Varying an antibody against an excisionase-family DNA-binding protein

How does an antibody fit a surface that is charged in one place and oily in the next? The target, an excisionase-family DNA binding domain-containing protein from Actinomycetes, poses this problem. Its site joins a helix bearing tyrosine, histidine, leucine and arginine to a stretch of strands and loops rich in further arginines. Covering any of these groups displaces water, and the binder must offer something suitable in exchange.

Target sequence: MSDDPARREPELLTITEAAELLRTPVATLRYWRHLGTGPRSFRLGRRVLYRYDDLQAWVEQQLGRSATG

Starting antibody Fv, heavy and light variable domains: VH: QVQLVQSGAEVKKPGASVKVSCKGSGYIPDDSISHWVRQAPGQRLEWIGEIEMYNREPYYNQKFKGRVTLTVDISASTAYMELSSLRSEDTAVYYCARLWYDDKDDPEEEVWGQGTLVTVSS VL: DVVMTQSPLSLPVTPGEPASISCRSSQSLINSNGENLLNWYLQKPGQSPQLLIYGASLLASGVPDRFSGSGSGTDFTLKISRVEAEDVGVYYCMQSIQIPYTFGQGTKVEIK

A model of the two together, with the target as the first chain:
Amino acid sequence: MSDDPARREPELLTITEAAELLRTPVATLRYWRHLGTGPRSFRLGRRVLYRYDDLQAWVEQQLGRSATG
Amino acid sequence: QVQLVQSGAEVKKPGASVKVSCKGSGYIPDDSISHWVRQAPGQRLEWIGEIEMYNREPYYNQKFKGRVTLTVDISASTAYMELSSLRSEDTAVYYCARLWYDDKDDPEEEVWGQGTLVTVSS
Amino acid sequence: DVVMTQSPLSLPVTPGEPASISCRSSQSLINSNGENLLNWYLQKPGQSPQLLIYGASLLASGVPDRFSGSGSGTDFTLKISRVEAEDVGVYYCMQSIQIPYTFGQGTKVEIK
Repeated sequence: MSDDPARREPELLTITEAAELLRTPVATLRYWRHLGTGPRSFRLGRRVLYRYDDLQAWVEQQLGRSATG
Repeated sequence: QVQLVQSGAEVKKPGASVKVSCKGSGYIPDDSISHWVRQAPGQRLEWIGEIEMYNREPYYNQKFKGRVTLTVDISASTAYMELSSLRSEDTAVYYCARLWYDDKDDPEEEVWGQGTLVTVSS
Repeated sequence: DVVMTQSPLSLPVTPGEPASISCRSSQSLINSNGENLLNWYLQKPGQSPQLLIYGASLLASGVPDRFSGSGSGTDFTLKISRVEAEDVGVYYCMQSIQIPYTFGQGTKVEIK
């Protein structure tokens, strides 16, 4: 992912949008949240949201694990 | 309206096993989590364990290590708790609870069964 | 295990008055996402527990807004702005930051 300050990424994604981006079932993201694993998320009120950058950082972390395994 | 209906009261002797069922009615997502909690007379609530209905991955309170088994039947929307090698101190009301998230705003939804009294006496 | 300590253990109230229950944990309940994994439950006489508050401050579905939760880390408070007769029972806090999940001793709220 490019770190281009002139280009703005979508800031916030719902759990459904995050699942779509990651090509994962929503149920899987919910379970990872329950376990305290998976991409970083936060609540705005009761709504669960993901930052785009946190999703990308988590994907990069998974790539590093696969490369060593 | 979601309801959890548990199996009926049981009287057991020490050393026996008990299996409590917890059937959901109404719409509950396949990825709900079943929790089991007990309450001995006059005591606080005590968490036994949980199992995620879809992945069937159980997590147990270490206090019950080797004596508790959590299972699910997804097609029947039913969770089961089996407790073996029963002792008199296992006398309690056993509750199931089901946790899931609403698709719209992801609020935590949680419903409890009516409780199942298990009495262990010689 | 995380120890949950409630105070008071017995809380006689007059209908229409506010009530406040404290819950303290032996370690922080903040997870890696910055959320406080603290729930409040009410067990009315002869009934199963019911969820009132999750995430320290979020109202569960169908719970009246006279209930509110606050606090972070190790100190949490449940407040009832105006107690009603239907609010009697035992209130429990519960942590879900680590297994085994643990409950406070309970606070018995009753009309005096």

Residues are numbered sequentially along each chain, without an antibody numbering scheme. Structures and outcomes alike are computed rather than measured, with each shift in binding reflecting how a predictive model rates the variant's interface. Each round makes one change to the reference, meaning the best design so far.

Round 1. Claim: the heavy Arg56Gly variant and the reference are predicted to bind the target about equally. True or false?

Result. True, about equally. Heavy Arg56 lies in CDR-H2 but has no lasting contact with the target, and neither does glycine. Its long, positive side chain appears to contribute little to the interface. The starting design remains the reference.

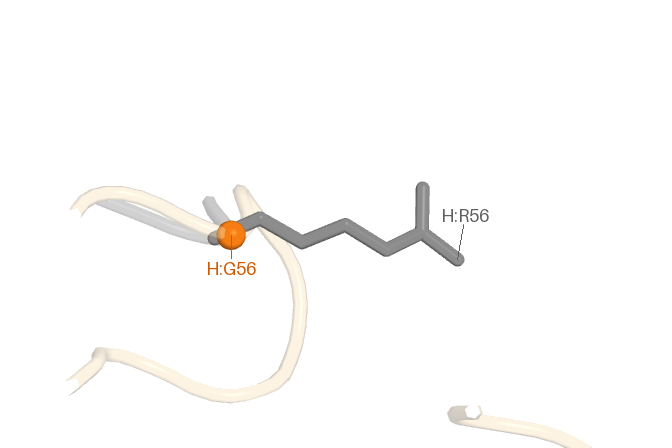
Heavy Arg56Gly, with no target residue near enough to draw; close-ups show the old side chain in gray, the new one in orange and any target residues in blue. In every panel, a dashed line is a polar contact in that particular model; the text follows the consensus of the predictions, so the two can differ.

Round 2. Would heavy Glu52Ser make predicted binding worse or better?

Result. Better. In CDR-H2, both glutamate and serine rest against Tyr31 of the target helix, so the contacts alone do not explain the gain. Plausibly, a small neutral side chain fits beside the ring more easily than a carboxylate, which is costly to draw out of water. Heavy Ser52 enters the reference.

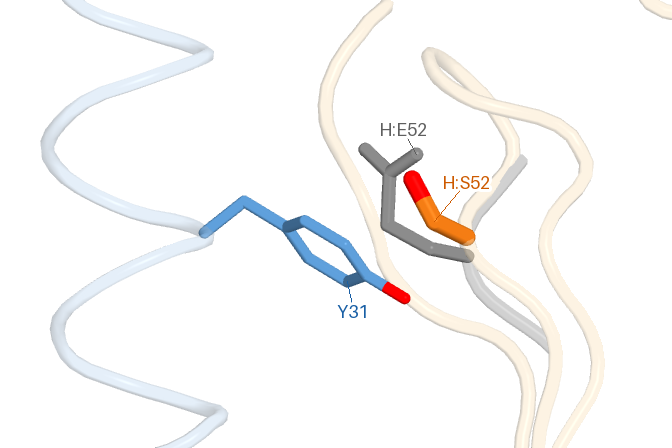
Heavy Glu52Ser beside target Tyr31.

Round 3. Does the heavy Ile33Asn variant lose or gain predicted affinity relative to the reference?

Result. It loses a great deal. Heavy Ile33, in CDR-H1, nestles against target Tyr31 and His34, whereas with asparagine the antibody cannot be placed reliably on the target. There are thus no new contacts to interpret, but a polar amide is probably a poor substitute for hydrocarbon against these rings. Isoleucine stays.

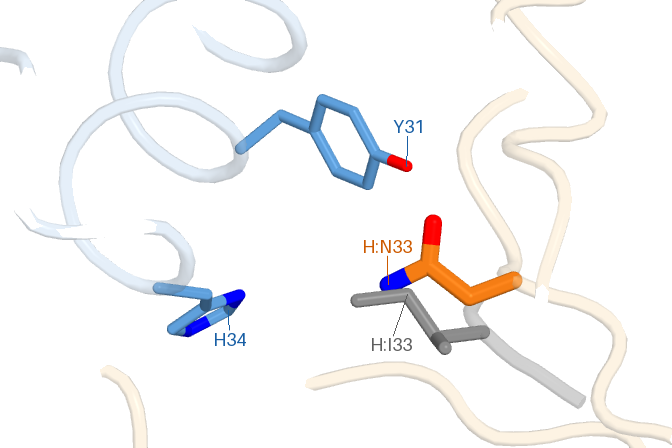
Heavy Ile33Asn with target Tyr31 and His34.

Round 4. What does heavy Glu50Lys do to computed affinity for the target?

Result. It lowers it sharply. Heavy Glu50, in CDR-H2, lies against target His34 and hydrogen-bonds to it. The lysine variant yields no trustworthy arrangement of the complex. Charged lysine cannot accept a hydrogen bond, and it brings positive charge toward an already positive site; either could account for the loss. The reference keeps glutamate.

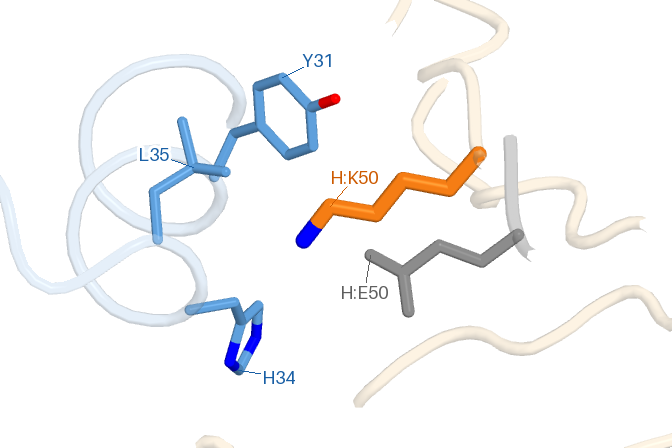
Heavy Glu50Lys with target Tyr31, His34 and Leu35.

Round 5. Would you keep the heavy Asn55Phe variant or drop it?

Result. Keep it; predicted binding improves. Asparagine at this CDR-H2 position meets only target Tyr31, while phenylalanine extends along the helix over Ala27, Thr28 and Tyr31. Elsewhere, heavy Tyr54 leaves target Ala27, and the backbone of heavy Lys104 loses its hydrogen bond to target Arg47. The surface covered by the broad nonpolar ring seems to outweigh those losses. The reference now carries heavy Ser52 and Phe55.

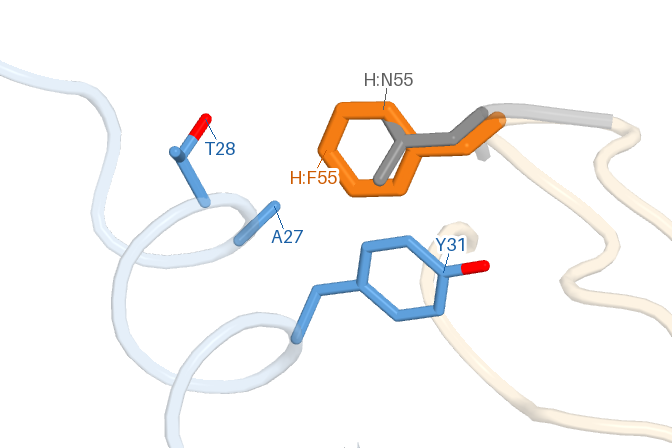
Heavy Asn55Phe with target Ala27, Thr28 and Tyr31.

Round 6. Claim: heavy Ile33His leaves modelled binding about equal to that of the reference. True or false?

Result. False; the variant is predicted to bind worse. Histidine touches target Tyr31 and His34 just as isoleucine does, so keeping the same partners is not enough. Taken with the asparagine result, this suggests that the position prefers a branched, nonpolar side chain. Isoleucine is retained.

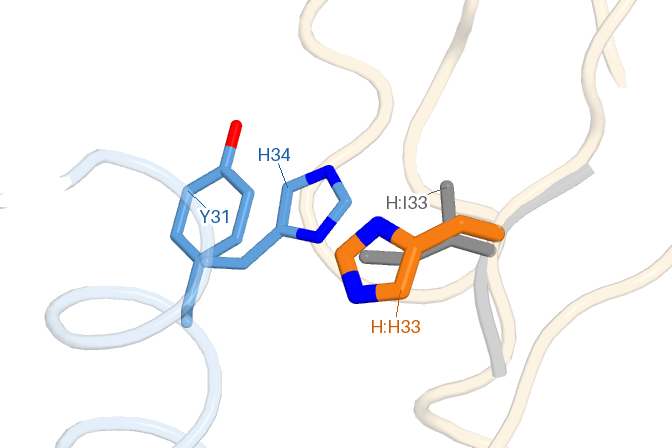
Heavy Ile33His beside target Tyr31 and His34.

Round 7. Hypothetically, would heavy Asp106Leu make this antibody a worse or a better binder?

Result. Worse, by prediction. Heavy Asp106, in CDR-H3, forms a salt bridge with target Arg30, hydrogen-bonds through its own backbone to target Arg43 and sits against target Val48. Leucine gives up all of this and merely grazes target Arg46. A hydrocarbon probably suits this cluster of positive groups poorly, and the reference keeps aspartate.

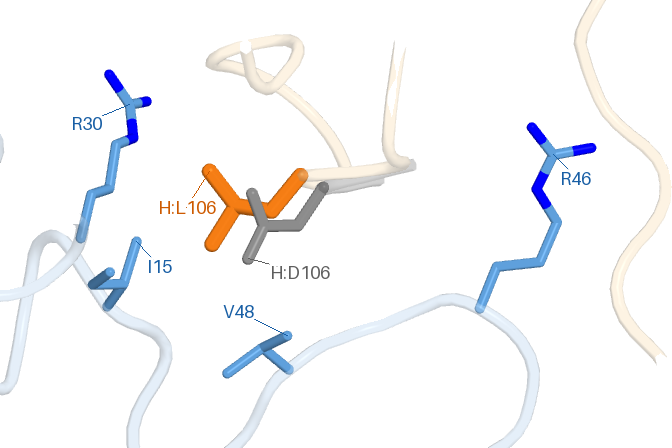
Heavy Asp106Leu with target Ile15, Arg30, Arg46 and Val48.

Round 8. Relative to the reference, is heavy Lys104Ser expected to lose or gain affinity?

Result. Neither. Lysine at this CDR-H3 position only brushes target Arg47, while serine makes a backbone-to-backbone hydrogen bond with it. Heavy Asp103 also gains contact with target Ile15, but heavy Asp106 loses its salt bridge to target Arg30. The gains and the loss may roughly cancel. The change is not carried forward.

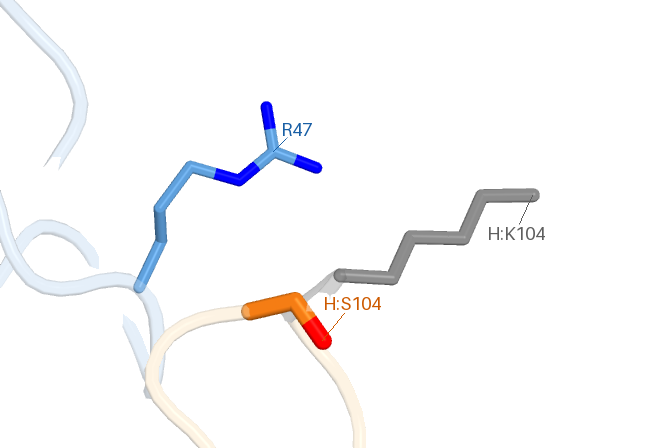
Heavy Lys104Ser beside target Arg47.

Round 9. Say what heavy Trp100Val does to predicted affinity.

Result. It leaves it about unchanged. Neither residue at this CDR-H3 position holds a steady contact with the target. Other contacts shift: heavy Asp31 reaches target Arg30, heavy Phe55 leaves target Ala27, and heavy Asp103 and Asp105 lose their respective salt bridges to target Arg30 and Arg47. The contacts do not show why these losses cost so little. The reference stands.

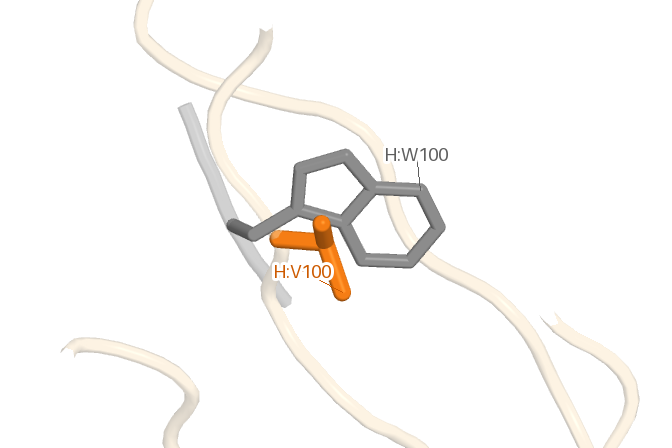
Heavy Trp100Val, with no target residue close enough to appear.

Round 10. Should the light Asn33Leu variant be kept or dropped?

Result. Drop it; predicted binding suffers badly. Light Asn33, in CDR-L1, lies against target Ser41 and hydrogen-bonds to both its backbone and its side chain. Leucine still touches this target loop, at Arg40 and Ser41, but its side chain cannot form hydrogen bonds. It likely covers polar groups without replacing the partners they lose.

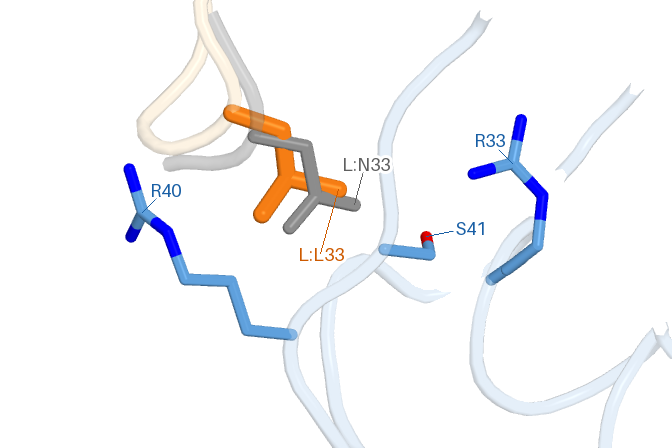
Light Asn33Leu with target Arg33, Arg40 and Ser41.

Round 11. Claim: the heavy Tyr101Trp variant matches the reference in computed binding. True or false?

Result. True, approximately. Heavy Tyr101, in CDR-H3, leans on target Arg30. Tryptophan preserves that contact and also reaches target His34, with no evident benefit. Either aromatic face seems adequate against the arginine, and tyrosine remains in the reference.

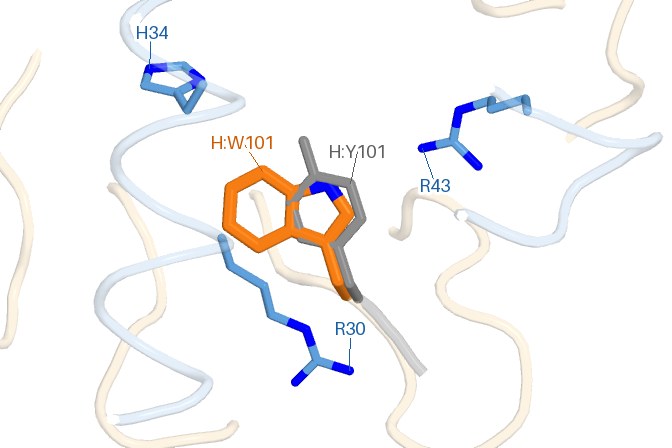
Heavy Tyr101Trp with target Arg30, His34 and Arg43.

Round 12. Would light Leu59Trp be expected to worsen or improve binding?

Result. Neither. This CDR-L2 position hydrogen-bonds to target Arg46 through its backbone, before and after the change. Both amino acids supply the same backbone groups, which probably explains the tolerance. The reference keeps leucine.

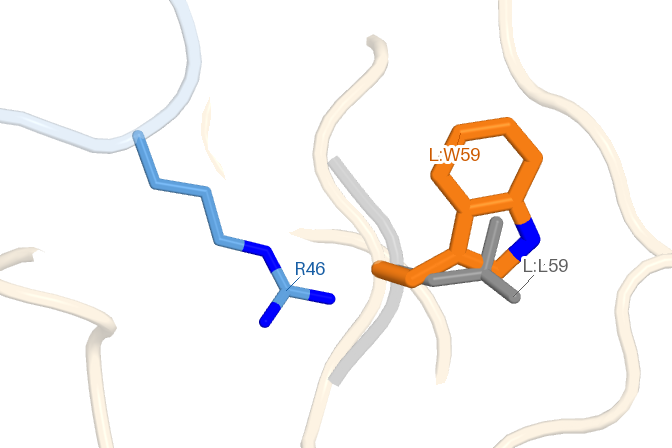
Light Leu59Trp beside target Arg46.

Round 13. Can you tell whether the heavy Phe55Ile variant loses or gains modelled affinity?

Result. It loses modelled affinity. Isoleucine holds on to target Tyr31 but gives up phenylalanine's contacts with target Ala27 and Thr28. Heavy Tyr54 returns to target Ala27, while heavy Glu57 loses its hydrogen bond to target Tyr31. Since polar asparagine and nonpolar isoleucine both fall short of phenylalanine, the ring's reach and flat shape appear to matter beyond simple oiliness. Phenylalanine stays.

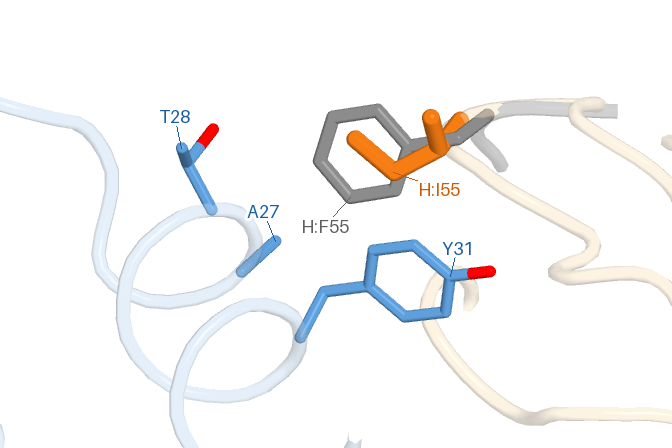
Heavy Phe55Ile with target Ala27, Thr28 and Tyr31.

Round 14. What effect does light Leu58Ser have on predicted affinity?

Result. It lowers it. Light Leu58, in CDR-L2, rests against target Arg43 and Arg46, whereas serine finds no lasting partner. Heavy Tyr101 gains a hydrogen bond to target His34, but heavy Asp106 loses its salt bridge to target Arg30, and light Glu35 no longer presses against target Arg43. Arginine has a hydrocarbon stem as well as a charged tip, and serine is probably too small and polar to cover it as leucine can. Leucine is retained.

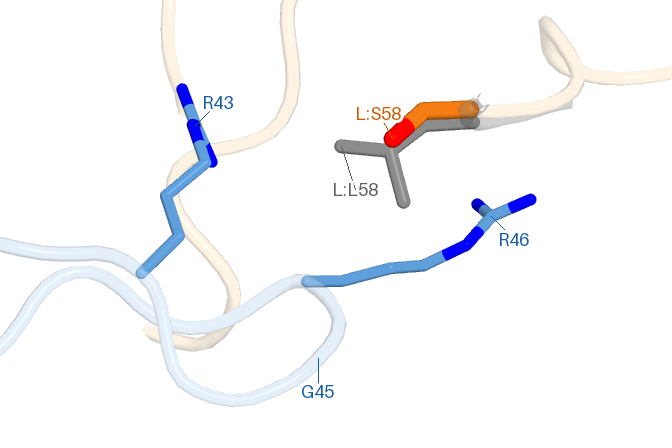
Light Leu58Ser with target Arg43, Gly45 and Arg46.

Round 15. Would you keep or drop the heavy Pro107Gly variant?

Result. Keep it; computed binding improves. Proline at this CDR-H3 position just skims target Arg46, and glycine is in similarly faint contact with target Arg43 and Arg46. The larger differences lie next door. Heavy Asp106 now lies against target Arg47 and forms a salt bridge with it, while heavy Asp105 moves its bridge from target Arg47 to Arg46. Light Glu35 loses a bridge to target Arg43. Exchanging rigid proline for flexible glycine may let the loop seat its acidic groups better. Heavy Gly107 joins the reference.

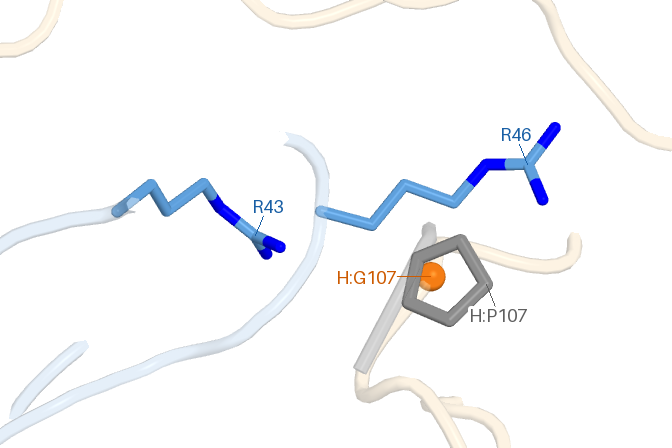
Heavy Pro107Gly with target Arg43 and Arg46.

The best design in the series combines heavy Glu52Ser, Asn55Phe and Pro107Gly with the original light chain. It is predicted to bind far better than the start, and its interface is modelled with confidence.

Final sequence: VH: QVQLVQSGAEVKKPGASVKVSCKGSGYIPDDSISHWVRQAPGQRLEWIGEISMYFREPYYNQKFKGRVTLTVDISASTAYMELSSLRSEDTAVYYCARLWYDDKDDGEEEVWGQGTLVTVSS VL: DVVMTQSPLSLPVTPGEPASISCRSSQSLINSNGENLLNWYLQKPGQSPQLLIYGASLLASGVPDRFSGSGSGTDFTLKISRVEAEDVGVYYCMQSIQIPYTFGQGTKVEIK

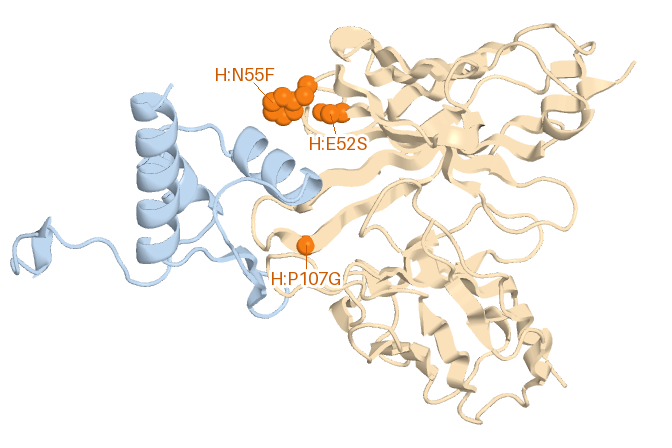
The whole final complex, with the target in pale blue, the binder in pale orange and the side chains that differ from the start as orange spheres.

What, then, does this target want from a binder? Along the target helix, the predictions favor branched, nonpolar heavy Ile33 against Tyr31 and His34, a hydrogen-bond acceptor such as heavy Glu50 for His34, small neutral heavy Ser52 beside Tyr31, and aromatic heavy Phe55 across Ala27, Thr28 and Tyr31.

Among the target's arginines, they favor acidic heavy Asp106 for Arg30 and Arg47, with flexible heavy Gly107 beside it, and nonpolar light Leu58 against Gly45 and Arg46. Target Ser41 is well served by the amide of light Asn33. Heavy positions 56, 100, 101 and 104 and light position 59 tolerate the substitutions tried, without gain.

The predictions argue against polar replacements at heavy 33 or light 58, positive charge at heavy 50, giving up the ring at heavy 55, and proline at heavy 107. They also disfavor hydrocarbon at heavy 106 or light 33, where the target presents charged and hydrogen-bonding groups in need of partners.